# Designing a minibinder against tocopherol cyclase

How does a small helical protein grip the face of a β-sheet? Greasy side chains gain from being buried together, but every polar group covered along the way gives up water and needs a new partner. Our site, on a tocopherol cyclase from Oscillospiraceae, poses this problem by mixing tryptophans and leucines with glutamines and charges of both signs.

The target sequence: MKYFYGAGKRGPYFEGWQLRHQAPGGETLSLFPMLRIDKAGNTAAAIRVETRDGAWNISCPGESFQASEGLFQVWVQGSLFNRKGLWLDLRTGGLTLCGELRYGPFTPLKYDLMGPLGALPVFPMRRGVISMGHRLEGILMLNGRRIDFTGGTGFIETVRGTGKPSASLWSQSIWREERSNSILVSVERMPTLAGPRVNCLCAVLYGGREYRLVSYRGATVEQWSSQGAVIRQGALRLAVEPEGEGAHPPVRYRLWEGENLLFDHLDPWAGYHCVEEKKDGGA

The starting binder, 68 residues long: SLKSLIKKYLKPARFLLEDPKVKEEFAKIFYKYLKKHKGEKLDESTFRKVFNEASEELDREQKEKEKS

Structure prediction before any mutation:
């Protein structure tokens, strides 16, 4: 399995990760180490930091970025991320973020999120999952405030490509019953040679089973917006609905198999992000 | 010195690099980083020797702290 594709790439090109962390009390911290290569072949690196209340971008020289191809390991200007955890010493205007987290065993998907056809260059942007869920241990200091992630959950995804979608919906939740359950929803409208196309990539781990609702297996999205989405694939139907107002409303997830409701899960701390490009044309 | 620079980066991240396979992969990417940053010829064989020495010194230092 390959974990970094950017070696030897000519620009334009982008490759990055989201390492999402949620403390037991709901506090969320996402880290986005990334590499960009412009059309002239110049490289730049960055780490974007997001919490529910703020965002910071740390620009770094391209030569300060390295990643391993044979295993998950990313290093950006002294900060290190791998399967065992992370170590951070990030300092910039308005942000001090320091400390270490340890990760429990990763939960990979059974096969690549993009499936057997994912190797083909059909879309300008490609997604992957390194872990659908893992345990966290440790404390980070964010601008003098102590955040204890011990007992929390992590999620790690990848994005790479040469362009971006014209519209996207992303949502993510992890919760525990008898087993850990996990949901990733990704719906993107992408330009292709045959015109704009919606690519649906959803993965659900529930009750020890992996469900996939993905365009390459015939999934369709009935409606999707800032108010929710419904994805269908054969007998499976997945509904994702933010409930309430504000910047970060709770999100409800329901999955049916035929007439059977497998779960109805409300997550007050879920990730939900919907972006639509204005005046996308009259089609 | 090369050894002290290597130790500066290894010491805080030791828990991430306990697995020998992970440490080996880190040595490869750290060599690439140093070669790009220095802009000069840095012999990989020499780097690997010093990297191993630095790692061993840190392991001994940690064991002495645990005995205290």
């Amino acid at each position: 399995m390959k974990y970094f594709y950017g070696a030897g790439k000519r620009g334009p090109y982008f490759e990055g990760w989201q390492l999402r962390h949620q403390a037991p009390g709901g506090e969320t911290l996402s880290l986005f180490p990334m590499l960009r290569i412009d059309k002239a072949g110049n490289t730049a690196a960055a780490i974007r930091v997001e919490t529910r209340d703020g965002a910071w971008n740390i620009s770094c020289p391209g030569e300060s970025f390295q990643a391993s191809e044979g295993l998950f390991q990313v290093w950006v200007q002294g900060s290190l991320f791998n399967r065992k955890g992370l170590w951070l010493d990030l300092r910039t205007g308005g942000l001090t973020l320091c400390g270490e987290l340890r990760y429990g065993p990763f939960t990979p998907l059974k096969y690549d999120l993009m499936g057997p056809l994912g190797a083909l260059p059909v879309f300008p942007m490609r997604r992957g999952v390194i872990s659908m869920g893992h345990r966290l241990e440790g404390i980070l200091m964010l601008n003098g405030r102590r955040i204890d992630f011990t007992g929390g959950t992590g999620f790690i995804e990848t994005v790479r490509g040469t362009g971006k979608p014209s519209a996207s919906l992303w949502s993510q939740s992890i919760w525990r019953e008898e087993r850990s359950n996990s949901i990733l929803v990704s719906v993107e409208r992408m330009p292709t040679l045959a015109g704009p196309r919606v690519n649906c990539l959803c993965a659900v781990l529930y009750g020890g089973r992996e469900y996939r609702l993905v365009s390459y297996r015939g999934a369709t999205v009935e409606q999707w917006s800032s108010q929710g989405a419904v994805i269908r694939q054969g007998a499976l139907r997945l509904a994702v609905e933010p409930e309430g107002e504000g910047a970060h409303p709770p999100v409800r997830y329901r999955l049916w198999e035929g007439e059977n409701l497998l779960f109805d899960h409300l997550d007050p701390w879920a990730g939900y992000h919907c972006v639509e490009e204005k005046k996308d044309g009259g089609a | 010195s090369l050894k002290s620079l290597i130790k500066k980066y290894l010491k805080p991240a030791r828990f991430l690099l306990e697995d020998p396979k992970v440490k080996e992969e880190f040595a490869k990417i750290f060599y690439k980083y140093l070669k790009k940053h220095k802009g000069e010829k840095l012999d990989e064989s020499t780097f690997r020797k010093v990297f191993n020495e630095a790692s061993e010194e840190l392991d001994r230092e940690q064991k002495e702290k645990e005995k205290s």

All structures and outcomes here are computer predictions, and none is a measurement. Each variant is compared with its parent, the best design so far, and every substitution is in the binder.

## 1. Y33E

What happens if the binder's Tyr33, in helix 3, becomes glutamate? Predicted affinity decreases sharply, and the parent stays.

Tyr33 lies against the target's Ser64 and Trp75, whereas the variant has no reliable placement on the target. Glutamate probably makes a poor cover for tryptophan, offering less nonpolar surface and a charge that is costly to take out of water.

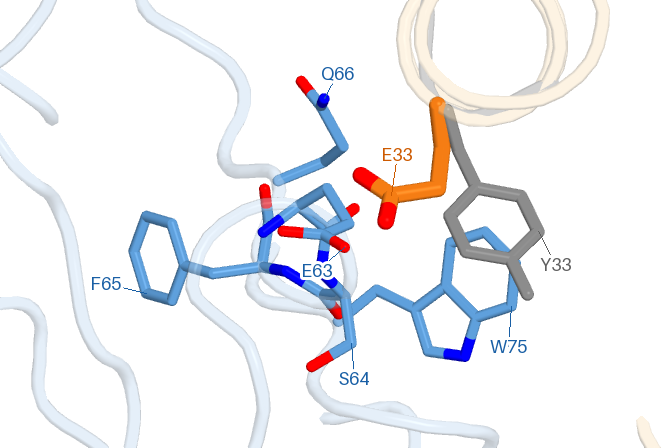
Y33E, laid onto the parent's pose near the target's Ser64 and Trp75, with the old side chain gray, the new one orange and target residues blue. Each close-up shows one of several predicted models, with close polar atoms joined by dashes; some don't hold up in repeat predictions, and the text doesn't count them.

## 2. P12I, L16F and I29S

How does the binder respond to P12I, L16F and I29S together? It is predicted to bind far worse, so the trio is dropped.

In the parent, the loop residue Pro12 rests on the target's Trp87. Leu16, in helix 2, nestles among target residues including Leu80, Leu86 and Trp87, and Ile29, in helix 3, meets the target's Gln66 and Gln73. The variant finds no convincing binding arrangement, and we cannot tell which substitution is responsible.

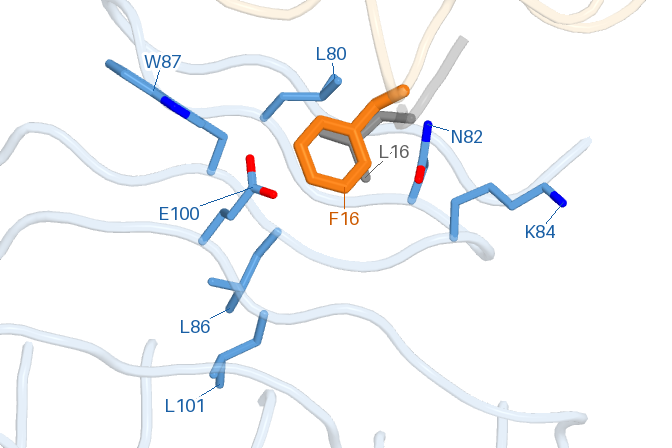
L16F, with the target's Leu80, Asn82, Leu86 and Trp87.

## 3. V22T

Does a hydroxyl in place of a methyl matter at Val22, in helix 3? The predicted effect is positive, and V22T enters the parent.

Valine only grazes the target's Leu71, Gln73 and Asn82. With threonine, a hydrogen bond involving backbone links this position to Gln73. A similarly shaped but more polar residue plausibly suits these amide-bearing neighbours. Meanwhile, the binder's Phe15 trades contact with the target's Glu100 for Lys84.

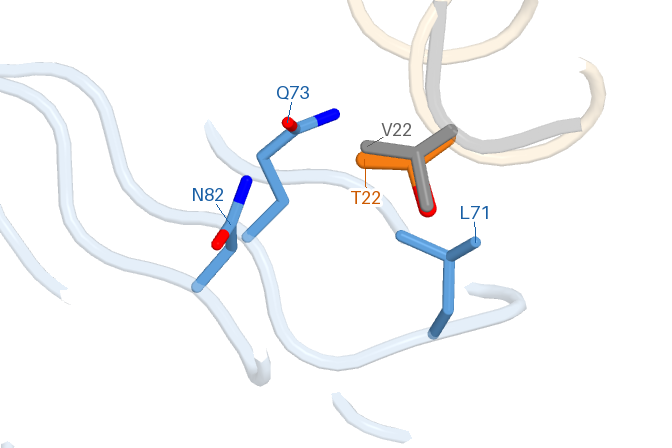
V22T, with the target's Leu71, Gln73 and Asn82.

## 4. D19E

What does an extra methylene do for the loop residue Asp19? Predicted affinity is essentially unchanged, and aspartate is retained.

Aspartate has no lasting target contact, while the longer glutamate forms a salt bridge with the target's Lys84. Exposed ion pairs often yield little, because both partners are already well served by water, and that may be the case here.

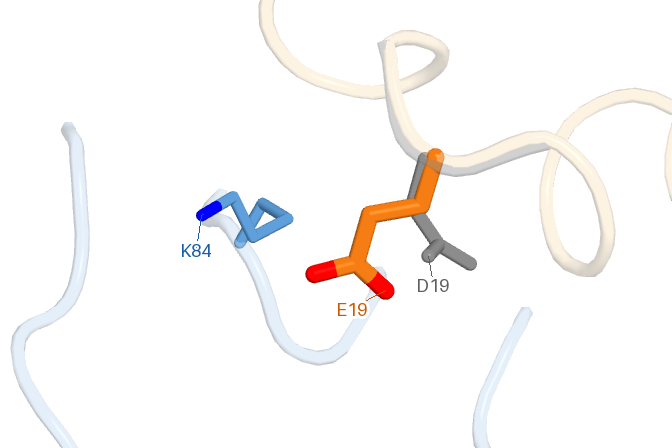
D19E, with the target's Lys84.

## 5. E18M

And if Glu18, in helix 2, gives way to methionine? The substitution is predicted to be harmful and is discarded.

Neither side chain holds a steady contact with the target, yet the variant docks differently. The contacts at this position do not explain the loss.

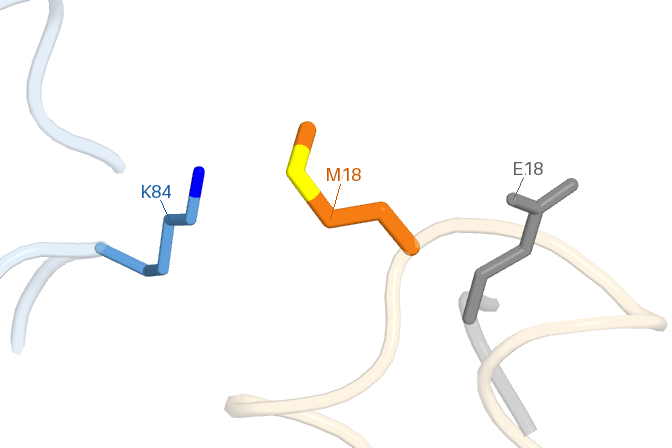
E18M and the target's Lys84, with the old binder laid onto the new pose.

## 6. F15E

What follows when Phe15, in helix 2, becomes glutamate? Predicted affinity decreases, so phenylalanine remains.

The ring lies against the target's Lys84 and Arg102. Glutamate keeps touching Arg102 and forms a salt bridge with it, but loses Lys84 and sits close to the target's Glu100. Repulsion between the two acids may outweigh the new pairing. Always check the neighbours of a charged partner.

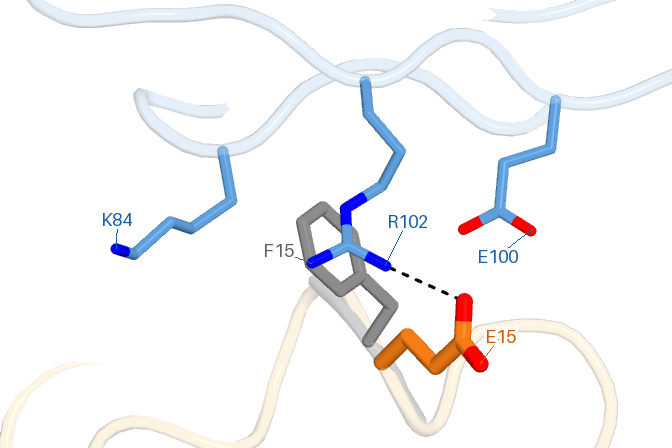
F15E, with the target's Lys84, Glu100 and Arg102.

## 7. K36A

What comes of trimming Lys36, in helix 3, to alanine? This variant is predicted to bind better and becomes the parent.

In the outgoing parent, lysine just brushes the target's Glu63 and Gln66; alanine keeps only a faint touch on Glu63. No new contact accounts for the gain. Perhaps alanine steadies the helix, or spares the interface a flexible side chain that contributes little.

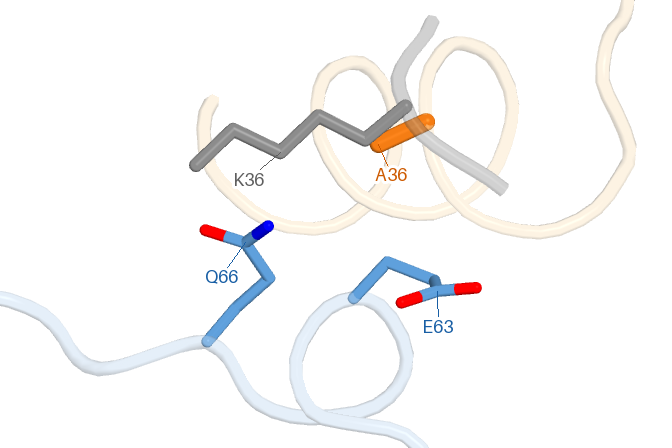
K36A, with the target's Glu63 and Gln66.

## 8. I29M

How does methionine compare with isoleucine at position 29? Its predicted effect is negative, and Ile29 keeps its place.

Isoleucine sits against the target's Gln66, Ser68 and Gln73. Methionine keeps both glutamines but exchanges Ser68 for Trp75. Reaching a tryptophan sounds attractive, yet the compact, branched side chain may fit this surface more snugly, with less flexibility to lose on binding.

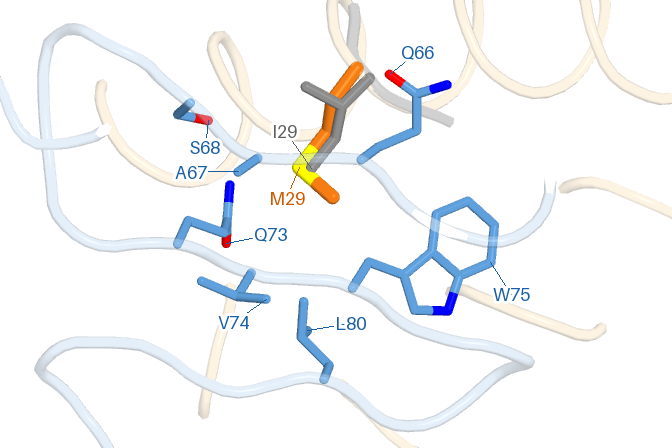
I29M, with the target's Gln66, Ser68, Gln73 and Trp75.

## 9. L16F

What does L16F do on its own? It is predicted to be harmless, but with no gain, leucine stays.

Both residues touch the target's Gly85, Leu86, Trp87 and Glu100, and both preserve a backbone hydrogen bond to Asn82. Phenylalanine gives up the target's Leu80 and picks up Lys84. The patch seems to accept either hydrophobic shape. This casts suspicion on P12I, I29S or the combination in variant 2, although that variant had a different parent.

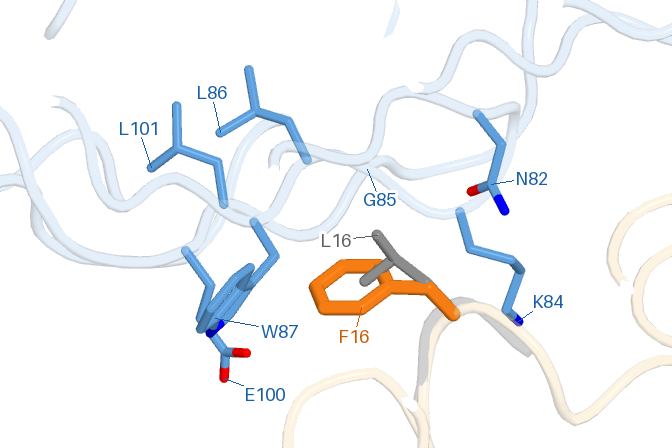
L16F, with the target's Lys84, Leu86, Trp87 and Glu100.

## 10. K32H

Does it matter whether helix 3 carries lysine or histidine at position 32? Predicted affinity holds about level, and the parent is unchanged.

Lys32 leans on the target's Gln66, which histidine scarcely reaches. Since weakening this contact makes little difference, it probably bears little of the load.

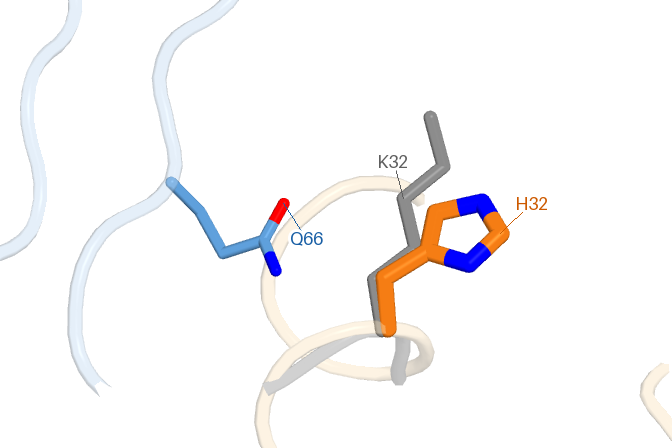
K32H, with the target's Gln66.

## 11. L16N

What about asparagine, close to leucine in size, at position 16? The predicted effect is strongly negative, and Leu16 is kept.

Leucine's contacts include the target's Leu80, Leu86 and Trp87; with asparagine, no dependable pose emerges. Set beside L16F, this suggests that nonpolar character matters more here than exact shape. An amide would have to shed water to sit among side chains poorly equipped to replace it.

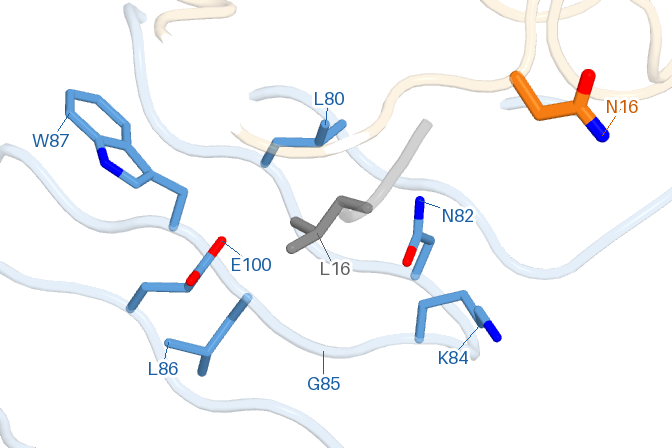
L16N, laid onto the parent's pose near the target's Leu80, Leu86 and Trp87.

## 12. A13H, K21E and V50A

How do A13H, K21E and V50A fare as a set? Predicted affinity increases, and all three are carried forward.

In the binder's loop, Ala13 makes only glancing contact with the target's Leu80. His13 lies against the target's Trp75, Leu80 and Trp87 and hydrogen-bonds to the backbone of Gly78. In helix 3, Lys21 skims the target's Leu71, whereas Glu21 settles against it and forms a salt bridge with Arg83. Position 50, in helix 4, has no steady target contact before or after.

The binder's Glu18 and Asp19 also gain salt bridges, to the target's Lys84 and Arg83 respectively. Fuller packing and better-matched charges are both plausible causes, but no single substitution can take the credit.

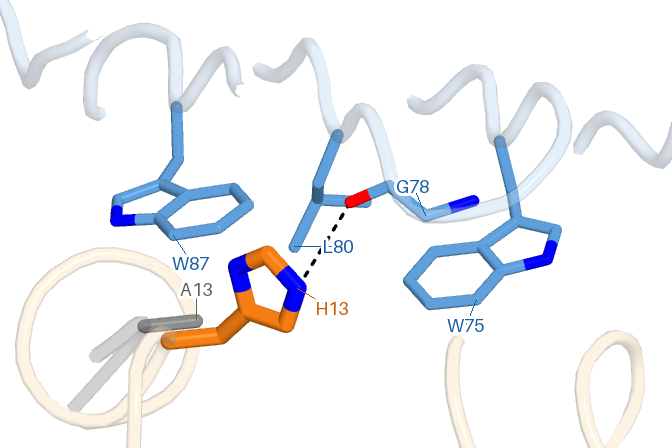
A13H, with the target's Trp75, Gly78, Leu80 and Trp87.

## 13. Y33F

What happens when Tyr33 loses just its hydroxyl? The predicted effect is neutral, so tyrosine stays.

Phenylalanine covers the target's Ser64 and Trp75 as tyrosine does. Together with Y33E, this points to the ring as the useful part of the residue.

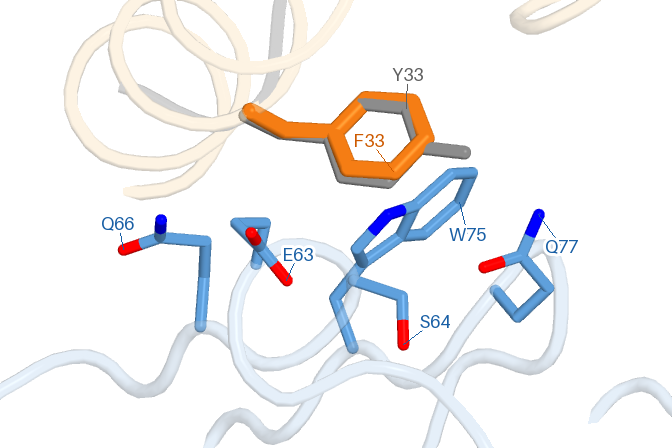
Y33F, with the target's Ser64 and Trp75.

## 14. L17F

How does phenylalanine perform in place of Leu17, in helix 2? The variant is predicted to bind much worse and is set aside.

Either side chain touches the target's Leu80, but the surroundings change. The binder's Pro12 loses the target's Trp87, and His13 loses both Trp75 and its hydrogen bond to Gly78, while Phe15 gains Leu101. The larger ring probably pushes the neighbouring loop out of place. A substitution can keep its own contact and still spoil others.

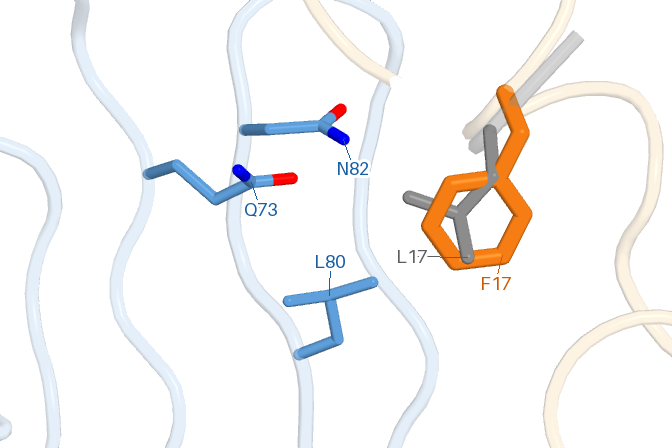
L17F, with the target's Gln73, Leu80 and Asn82.

## 15. P12V, E25F and Y33M

What results from combining P12V, E25F and Y33M? Predicted affinity decreases steeply, and none is adopted.

The binder shifts to another pose. Pro12 rests on the target's Trp87, but Val12 merely grazes Glu100. In helix 3, Glu25 touches the target's Leu71, whereas Phe25 meets Lys84, and Met33 has no steady contact to replace tyrosine's with Ser64 and Trp75. Losing contacts with both tryptophans may be costly, though the three effects cannot be separated.

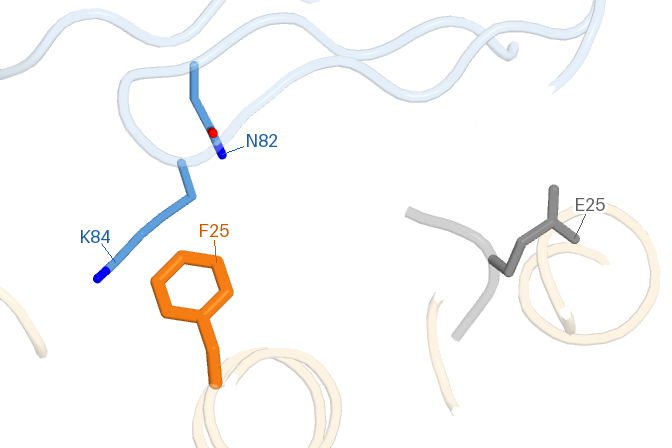
E25F near the target's Asn82 and Lys84, with the old binder laid onto the new pose.

## 16. F15R

What does arginine do at position 15? Predicted affinity barely moves, and Phe15 is retained.

In this parent, phenylalanine touches the target's Lys84, Glu100 and Arg102. Arginine keeps the latter two, pairing with Glu100 while approaching the like charge of Arg102. The binder's Asp19 gains contact with Lys84, and Glu18 loses its bridge there. Attraction and repulsion are mixed, as with F15E, but arginine's long chain and flat head may replace the ring's packing better than glutamate can.

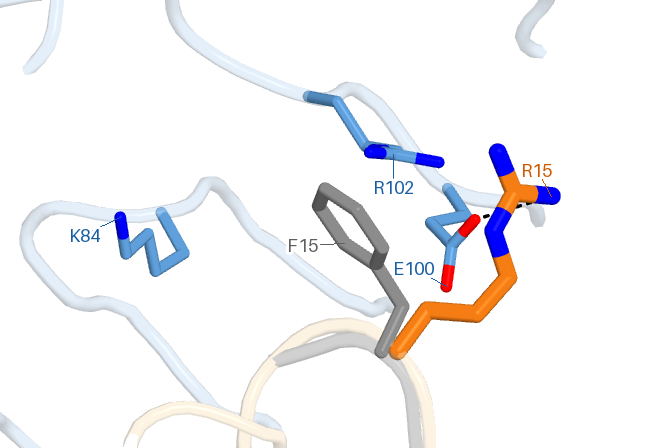
F15R, with the target's Lys84, Glu100 and Arg102.

## What this target wants

The best design is variant 12, which carries A13H, K21E, V22T, K36A and V50A and is predicted to bind far better than the starting binder, with a confidently modelled interface.

Its sequence: SLKSLIKKYLKPHRFLLEDPETKEEFAKIFYKYLKAHKGEKLDESTFRKAFNEASEELDREQKEKEKS

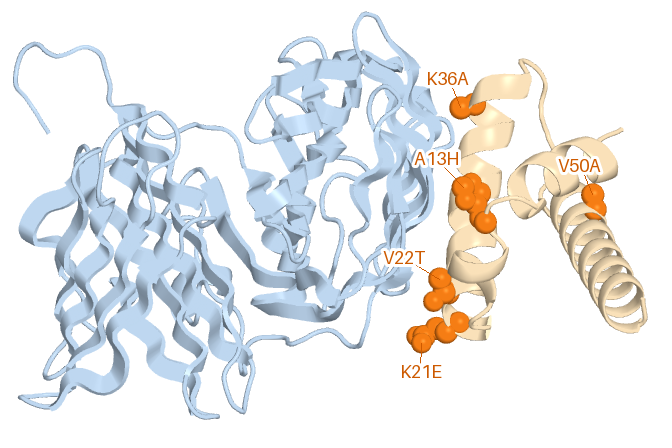
The final complex, with the target pale blue, the binder pale orange and side chains that differ from the start as orange spheres.

The predictions favor nonpolar cover for the target's Trp75, Leu80 and Trp87. That means leucine or phenylalanine at binder position 16, leucine at 17 and an aromatic ring at 33, with isoleucine preferred to methionine at 29. The binder's Tyr9, Phe26 and Phe30 also lie on Trp75, and Pro12 on Trp87, though none is tested alone.

Around this core, the predictions favor Thr22 beside the target's Gln73 and a small alanine at 36. His13 on the tryptophans and Glu21 facing the target's Arg83 are supported only as part of a set with Ala50. Position 15 accepts phenylalanine or arginine, and position 32 lysine or histidine.

They disfavor glutamate at 15 or 33, asparagine at 16, phenylalanine's bulk at 17 and methionine at 18. An added salt bridge alone is no assurance of higher predicted affinity: the modelled target rewards side chains that suit their whole neighbourhood.